# Reading a nanobody interface with a CopY/TcrY repressor

The target is a copper transport repressor of the CopY/TcrY family from Eubacteriales, possibly a single domain of the protein. Its binding site spans a helical surface and the neighbouring strands and loops.

Target sequence: MKQKIRLTKSEQEIMDVLWKQGEALTSSEIIEFSTNRSWSNTSIHLLLKSLLDKSVIEVDGFKRTTKNYARTFKPSISQYDYFFQENFRGIPLEKRMKFIEAVIQDTSLEELDAIEKIILELQ

Starting nanobody binder: QLQLVESGGGLVQAGGSLRLSCTASGSPEFWGWFRQGPGKEREFVAYIYISLGSTYYADSVKGRFTISRDNAKNTLYLQMNSLKSEDTAVYYCAAIRSWFVAEIDVWGKGTRVTVSS

Here is the predicted structure of the unmutated complex.
Amino acid sequence: MKQKIRLTKSEQEIMDVLWKQGEALTSSEIIEFSTNRSWSNTSIHLLLKSLLDKSVIEVDGFKRTTKNYARTFKPSISQYDYFFQENFRGIPLEKRMKFIEAVIQDTSLEELDAIEKIILELQ
Amino acid sequence: QLQLVESGGGLVQAGGSLRLSCTASGSPEFWGWFRQGPGKEREFVAYIYISLGSTYYADSVKGRFTISRDNAKNTLYLQMNSLKSEDTAVYYCAAIRSWFVAEIDVWGKGTRVTVSS
């Protein structure tokens, strides 16, 4: 069973960059895309090692640099799965149903048809 | 200084198998294989994260190639099965010595693999 994953502020900022970009990134690209970051660029490799140790990223391969090859990193968990773990894992079914009900009540008639199709596919 | 010496290249028929070896003079953190086919750019094949024990493969070799190591001999292996003509290349052992280095910082001289049809 997977334990609940806890990310620090800096770690969440890096994950947000990786989830937004949709492709594997080098450490230099992560720094470049991290606007207004709370961490210094000298910490990048320690932060990436921590994220690897937590199994929320993986090394995807290597990207050609000017004359060499640098590691690339990608998420190993989706932002939606992480959000579910942080907000819904381990809460009682009654509370989860109240959140689902609130989402459904804020949903248009067209979106309700789409939700119904998803439910029918799950059996 | 970390040095990498490859061996095991040669001529093999399509569908066959070959095992490459790479002996290191030190203890790298990332250790793996790249290859360069005729007229192509050098590409990643497989690597191992030494401290984590995790392995990663390029999609083109996944399921056919296996990377492993022998700690006692400080040797990295690439077992290549179900070889295809497109696997013909010079295979390079490559390493990154520490977590704080982003790029490959040691390359072997390469060993040639030719897959005949």

Residues are numbered sequentially along each chain, not by an antibody scheme. All structures and outcomes here come from computer prediction, with nothing measured at the bench. Each step makes one replacement in the running best, the top-ranked binder so far, and is compared with it.

## 1. Y47F

Does binder Tyr47 need its hydroxyl? Removing it is predicted to be advantageous, and Y47F is carried forward. Tyrosine packs against target Val59 and Phe62 and hydrogen-bonds to the Val59 backbone, while phenylalanine keeps only the Phe62 contact. Binder Arg42 also loses a backbone hydrogen bond to target Tyr69. These losses do not explain the gain.

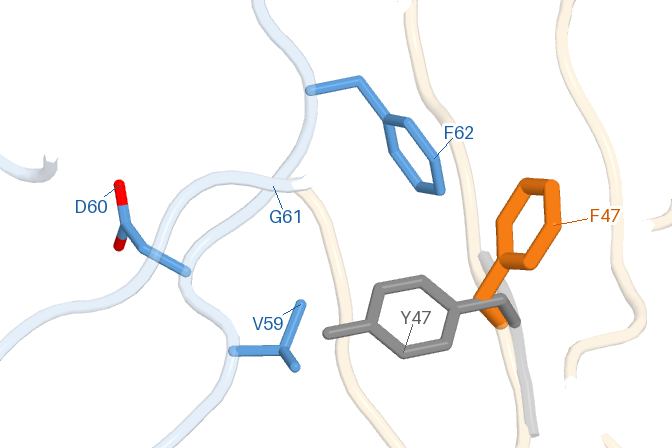
Y47F, with the old side chain in gray, the new one in orange, and target Val59, Asp60, Gly61 and Phe62 in blue. In every panel, a dashed line is a polar contact in that particular model; the text goes by what most predictions agree on, which may be fewer bonds.

## 2. F100Y

What if binder Phe100 gains a hydroxyl? The replacement is predicted to be tolerated, leaving the running best unchanged. Phenylalanine rests against target His45 and Leu46, whereas tyrosine only grazes His45. Next door, binder Trp99 trades its contact with target Leu52 for one with Leu46, which may compensate.

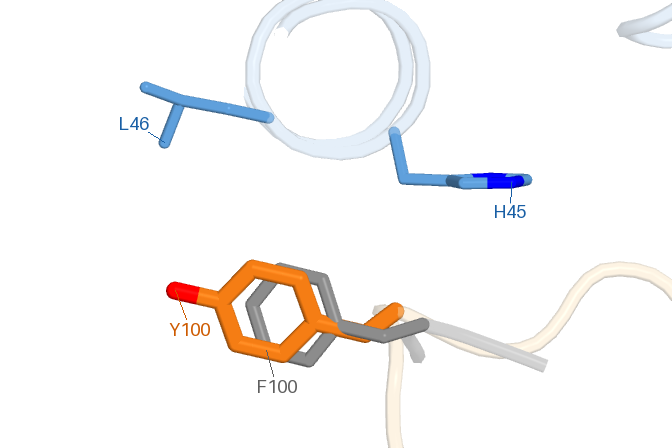
F100Y beside target His45 and Leu46.

## 3. W99F

How does a smaller ring fare in place of binder Trp99? Phenylalanine is predicted to be advantageous, so W99F joins the running best. Both residues pack against target Leu48, Lys49 and Leu52 and make a backbone hydrogen bond to Arg71. Phenylalanine exchanges packing on Arg71 for packing on His45, suggesting that a single ring fits this helix better.

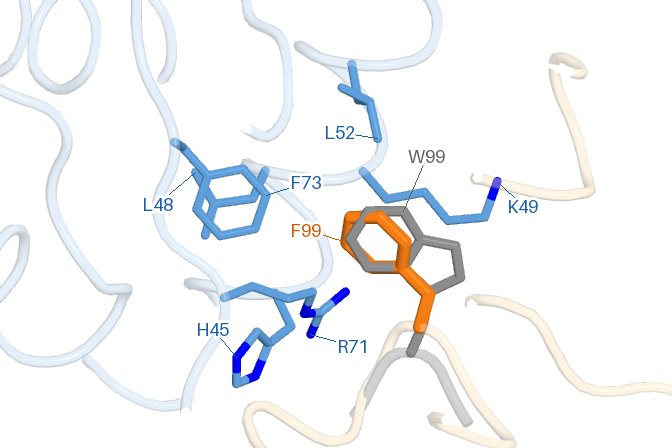
W99F among target His45, Leu48, Lys49, Leu52, Arg71 and Phe73.

## 4. F47I

Must binder position 47 be aromatic? Isoleucine is predicted to be advantageous and is kept. Like phenylalanine, it touches target Phe62. Elsewhere, binder Phe30 moves from target Val59 to target Leu52, and binder Tyr49 and Leu52 both gain packing against target Asp53. The smaller side chain may let the binder settle closer to the helix.

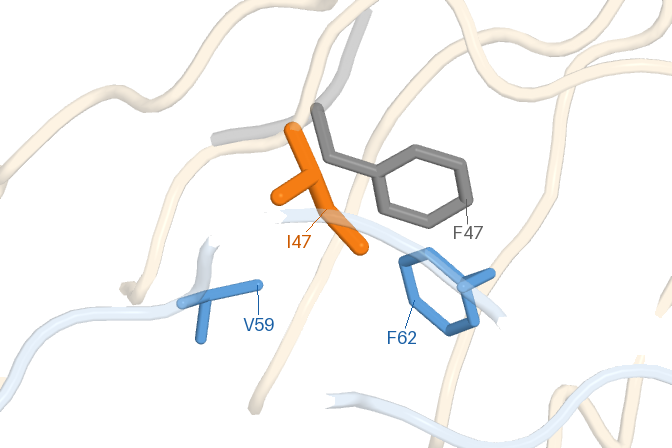
F47I near target Val59 and Phe62.

## 5. I104Y

What happens when binder Ile104 becomes tyrosine? This is predicted to be severely damaging, and isoleucine stays. Backbone hydrogen bonds to target Asn68 and Tyr69 survive, but the side chain leaves target Phe62 for Tyr69. Binder Phe30 also loses target Leu52, and binder Tyr49 loses its hydrogen bond and packing with target Asp53. The bulkier residue probably disturbs how the whole binder sits.

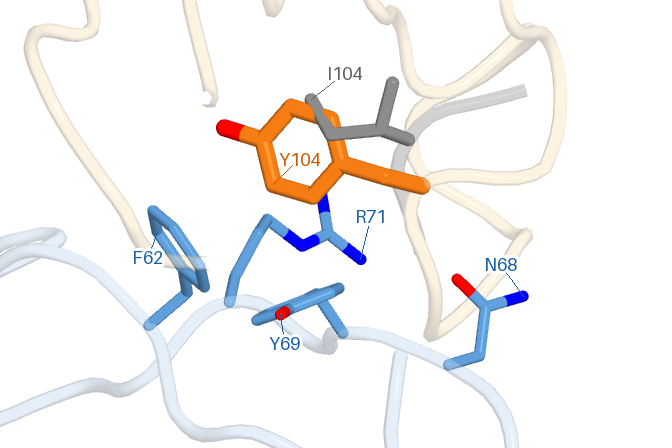
I104Y with target Phe62, Asn68, Tyr69 and Arg71.

## 6. I50V

Does trimming binder Ile50 to valine matter? The change is predicted to be neutral and is not adopted. Neither residue makes a lasting contact with the target, which plausibly accounts for the result.

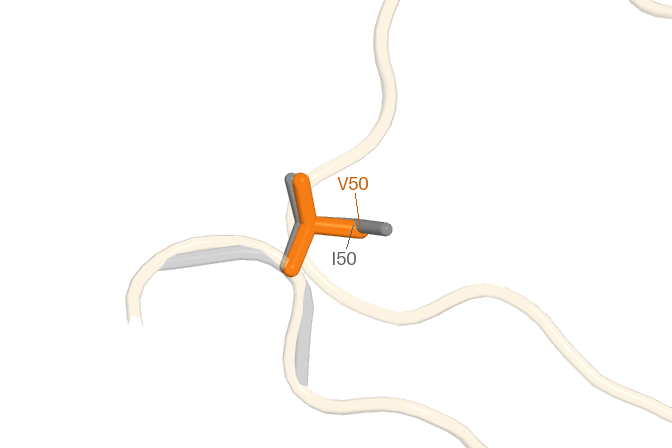
I50V, with no target residue close enough to draw.

## 7. F99Q

Can polar glutamine stand in for binder Phe99? It is predicted to be damaging, so phenylalanine remains. Glutamine holds on to target Lys49 but gives up His45, Leu48, Leu52 and the backbone hydrogen bond to Arg71. Binder Phe100 loses target His45 too. A flexible amide seems a poor cover for this leucine-rich surface.

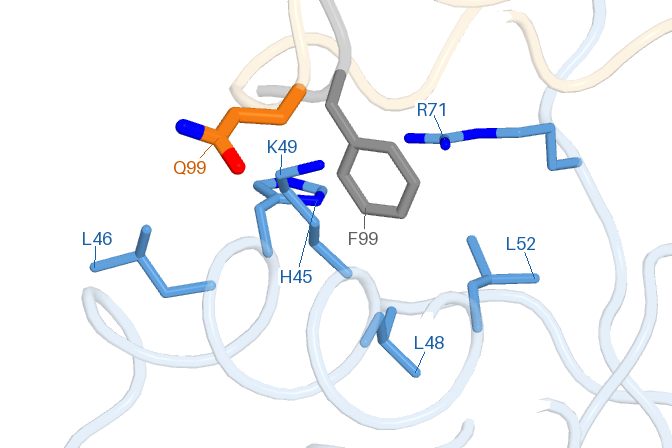
F99Q facing target His45, Leu46, Leu48, Lys49, Leu52 and Arg71.

## 8. E103S

What follows from shortening binder Glu103 to serine? The replacement is predicted to be tolerated, without displacing the running best. Glutamate hydrogen-bonds to target Thr65 and packs against Thr65, Asn68, Tyr69 and Ala70. Serine keeps only Asn68, while binder Ala102 gains a backbone hydrogen bond to target Arg71. Either that bond compensates or the glutamate contacts contribute little.

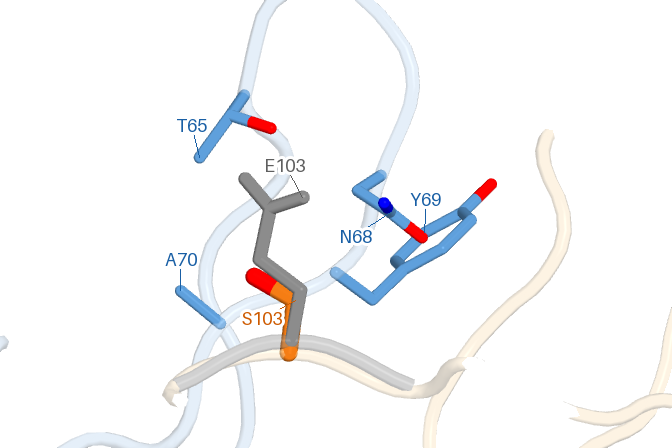
E103S alongside target Thr65, Asn68, Tyr69 and Ala70.

## 9. A102S

And if serine replaces binder Ala102? This too is predicted to be tolerated, and alanine is retained. Both residues form a backbone-to-backbone hydrogen bond with target Arg71, an interaction that does not involve the added hydroxyl.

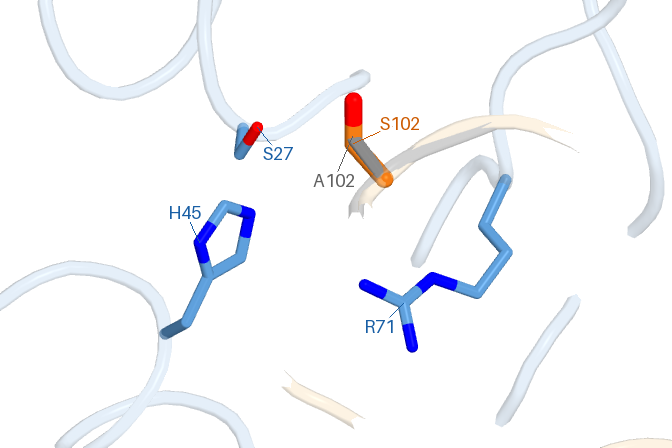
A102S near target Ser27, His45 and Arg71.

## 10. I47V

How does valine compare with binder Ile47? It is predicted to be neutral, so isoleucine stays. Valine loses the packing against target Phe62 and merely brushes Val59. Since both branched residues do about equally well, avoiding a bulky ring here may matter more than touching Phe62.

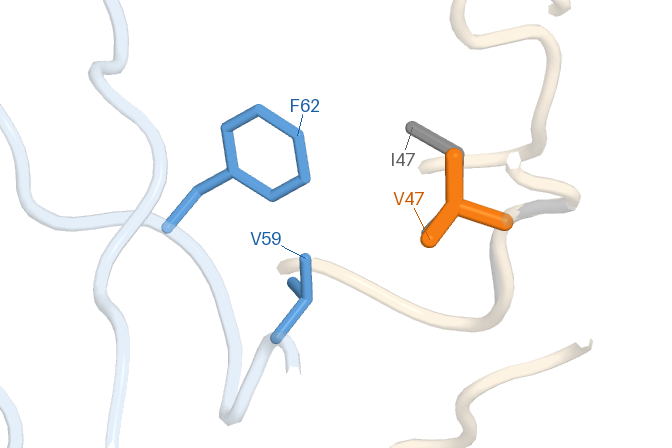
I47V beside target Val59 and Phe62.

## 11. F99K

Could lysine's long chain do the work of binder Phe99? F99K is predicted to be strongly damaging and is dropped. Lysine touches target Leu46 and Lys49 but loses His45, Leu48, Leu52 and the backbone bond to Arg71. Binder Ile96 and Phe100 lose target Phe62 and His45, respectively, though binder Phe30 regains Val59. Positive charge beside target Lys49 may explain why lysine fares worse than glutamine.

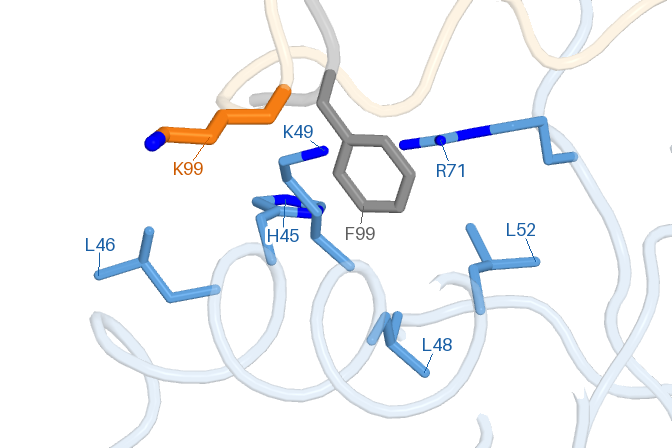
F99K among target His45, Leu46, Leu48, Lys49, Leu52 and Arg71.

## 12. Y49K

What does lysine do in place of binder Tyr49? It is predicted to be severely damaging, and tyrosine is kept. Tyrosine hydrogen-bonds to target Lys49 and Asp53 while packing against target Leu52 and Asp53. Lysine retains the leucine contact and forms a salt bridge with Asp53, as binder Phe30 slips from target Leu52 to Val59. The salt bridge apparently cannot replace the ring and its hydroxyl.

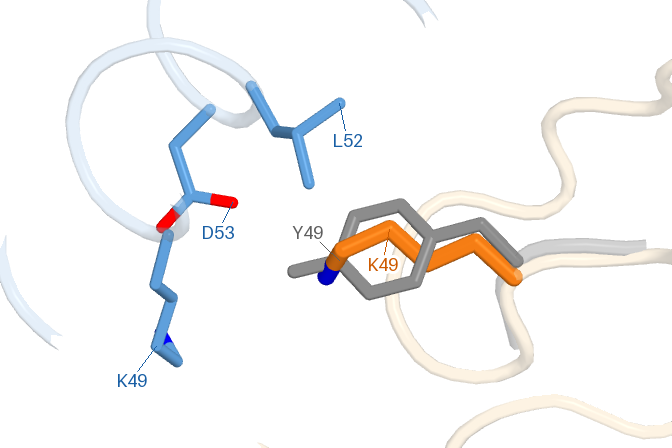
Y49K opposite target Lys49, Leu52 and Asp53.

## 13. E103R

Does reversing the charge of binder Glu103 make a difference? Arginine is predicted to be tolerated but is not carried forward. It loses target Thr65 while still packing against Asn68, Tyr69 and Ala70, and binder Glu41 gains packing on target Arg64. Together with serine, this suggests that position 103 demands no particular charge or length.

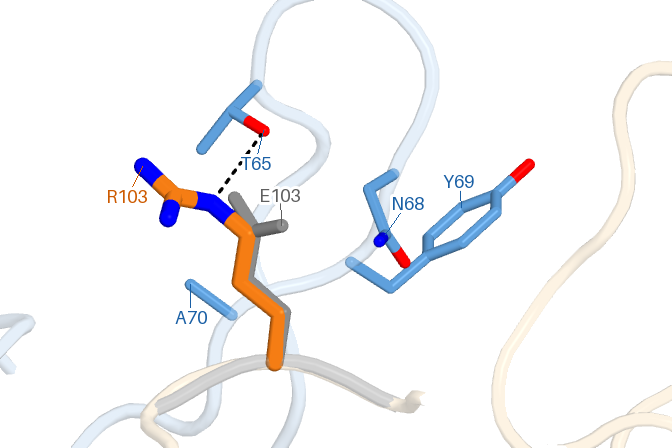
E103R with target Thr65, Asn68, Tyr69 and Ala70.

## 14. V101S

Should binder Val101 be hydrophobic or polar? Serine is predicted to be neutral, and the running best keeps valine. Each makes a backbone hydrogen bond to target Arg71, so the main chain seems to do the work.

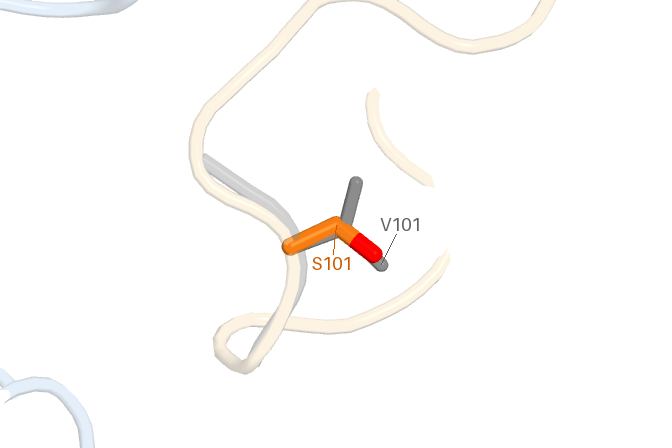
V101S, with no target residue near enough to be shown.

## 15. Y49D

How does an acid fare in place of binder Tyr49? Aspartate is predicted to be highly damaging and is set aside. It loses tyrosine's hydrogen bonds and scarcely reaches target Leu52. Binder Phe30, Ile96 and Phe100 lose target Leu52, Phe62 and His45, respectively. New contacts, from binder Ser51 to target Lys49 and between the two chains' Leu52 residues, do not make up the difference. Repulsion from target Asp53 may add to the cost.

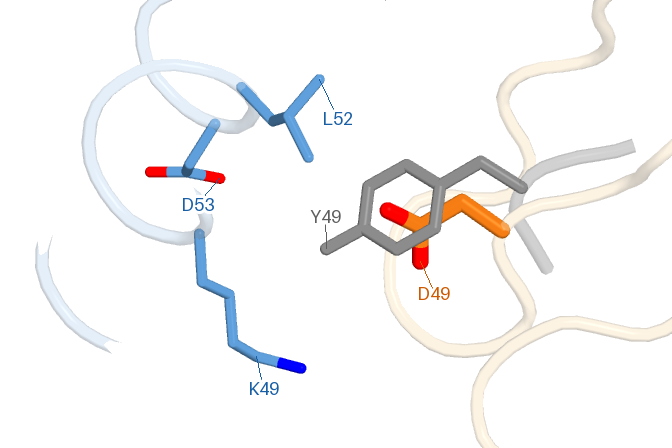
Y49D near target Lys49, Leu52 and Asp53.

## 16. Y49H

Can histidine, another polar ring, substitute for binder Tyr49? The replacement is predicted to be damaging, so tyrosine remains. Histidine makes neither hydrogen bond and only skims target Leu52. Binder Phe30 shifts from that leucine to target Val59, while binder Leu52 moves from target Asp53 to target Leu52. Keeping a ring may soften the loss relative to lysine or aspartate, but this one appears too short.

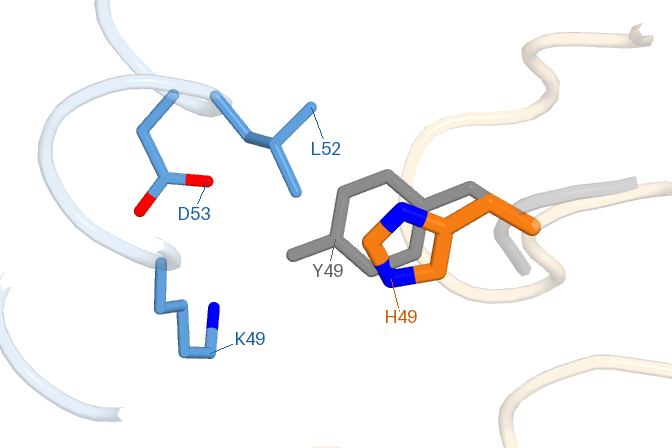
Y49H facing target Lys49, Leu52 and Asp53.

## 17. F100T

Does binder Phe100 need its ring? Threonine is predicted to be tolerated, though it is not adopted. Packing against target His45 and Leu46 gives way to a backbone hydrogen bond to His45. The ring therefore looks far more dispensable here than at position 99.

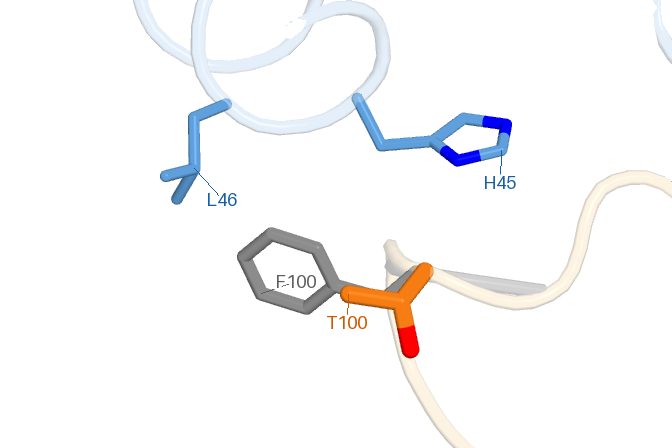
F100T next to target His45 and Leu46.

## 18. F100Y

Does tyrosine at binder position 100 behave differently now that Ile47 and Phe99 are present? It is again predicted to be tolerated, and phenylalanine stays. This time tyrosine preserves the packing against target His45 and Leu46 and adds a backbone hydrogen bond to His45, with no evident benefit.

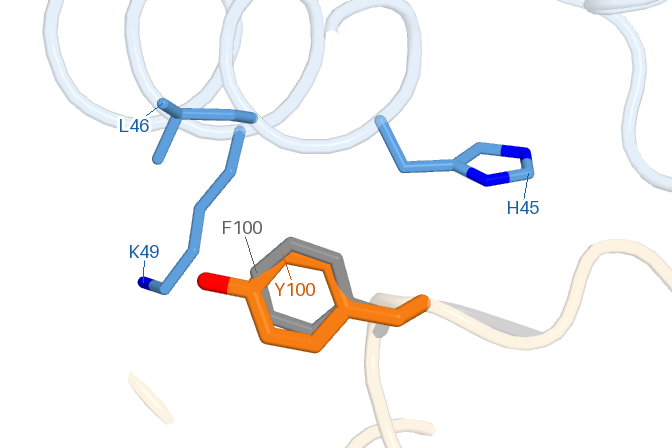
F100Y with target His45, Leu46 and Lys49.

## 19. Y49T

Could threonine's hydroxyl serve for that of binder Tyr49? Y49T is predicted to be severely damaging and is discarded. Threonine keeps no stable hold on the target. Binder Phe30 loses target Leu52 and binder Arg42 loses its packing on target Tyr69, although the two Leu52 residues now meet. A hydroxyl on so short a side chain presumably cannot reach target Lys49 and Asp53.

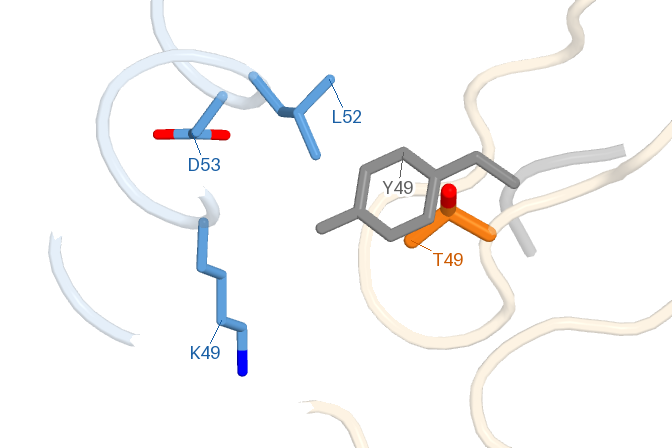
Y49T beside target Lys49, Leu52 and Asp53.

## The resulting design

The best design overall comes from step 4. It differs from the start by Y47I and W99F and ranks far above it, with moderate confidence in the predicted interface.

Final sequence: QLQLVESGGGLVQAGGSLRLSCTASGSPEFWGWFRQGPGKEREFVAIIYISLGSTYYADSVKGRFTISRDNAKNTLYLQMNSLKSEDTAVYYCAAIRSFFVAEIDVWGKGTRVTVSS

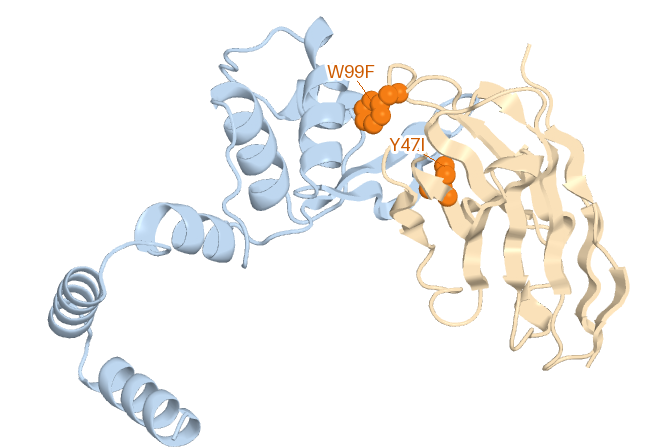
The whole final complex, with the target in pale blue, the binder in pale orange, and the changed side chains, Ile47 and Phe99, as orange spheres.

## What this target wants from a binder

Against the target helix, the predictions favor two particular aromatic residues. Binder Tyr49 combines packing on target Leu52 and Asp53 with hydrogen bonds to target Lys49 and Asp53, and lysine, aspartate, histidine and threonine all fall short. Binder Phe99 covers target His45, Leu48, Lys49 and Leu52, and is preferred to larger tryptophan, polar glutamine and charged lysine.

Around target Phe62, the predictions favor branched aliphatic side chains: isoleucine or valine at binder position 47, and isoleucine at 104, where tyrosine is the only alternative tested. Binder Phe34, Phe44 and Trp107 also pack on the target strands, and binder Glu41 forms a salt bridge with target Arg64, but their importance is untested.

Binder residues 101 to 104 form backbone hydrogen bonds with target Asn68, Tyr69 and Arg71. Positions 100 to 103, like position 50, accept every single replacement tried, so they appear to offer the most freedom. The changes to avoid, on these predictions, are shorter or charged residues at 49, polar or charged ones at 99, and bulky rings at 47 and 104.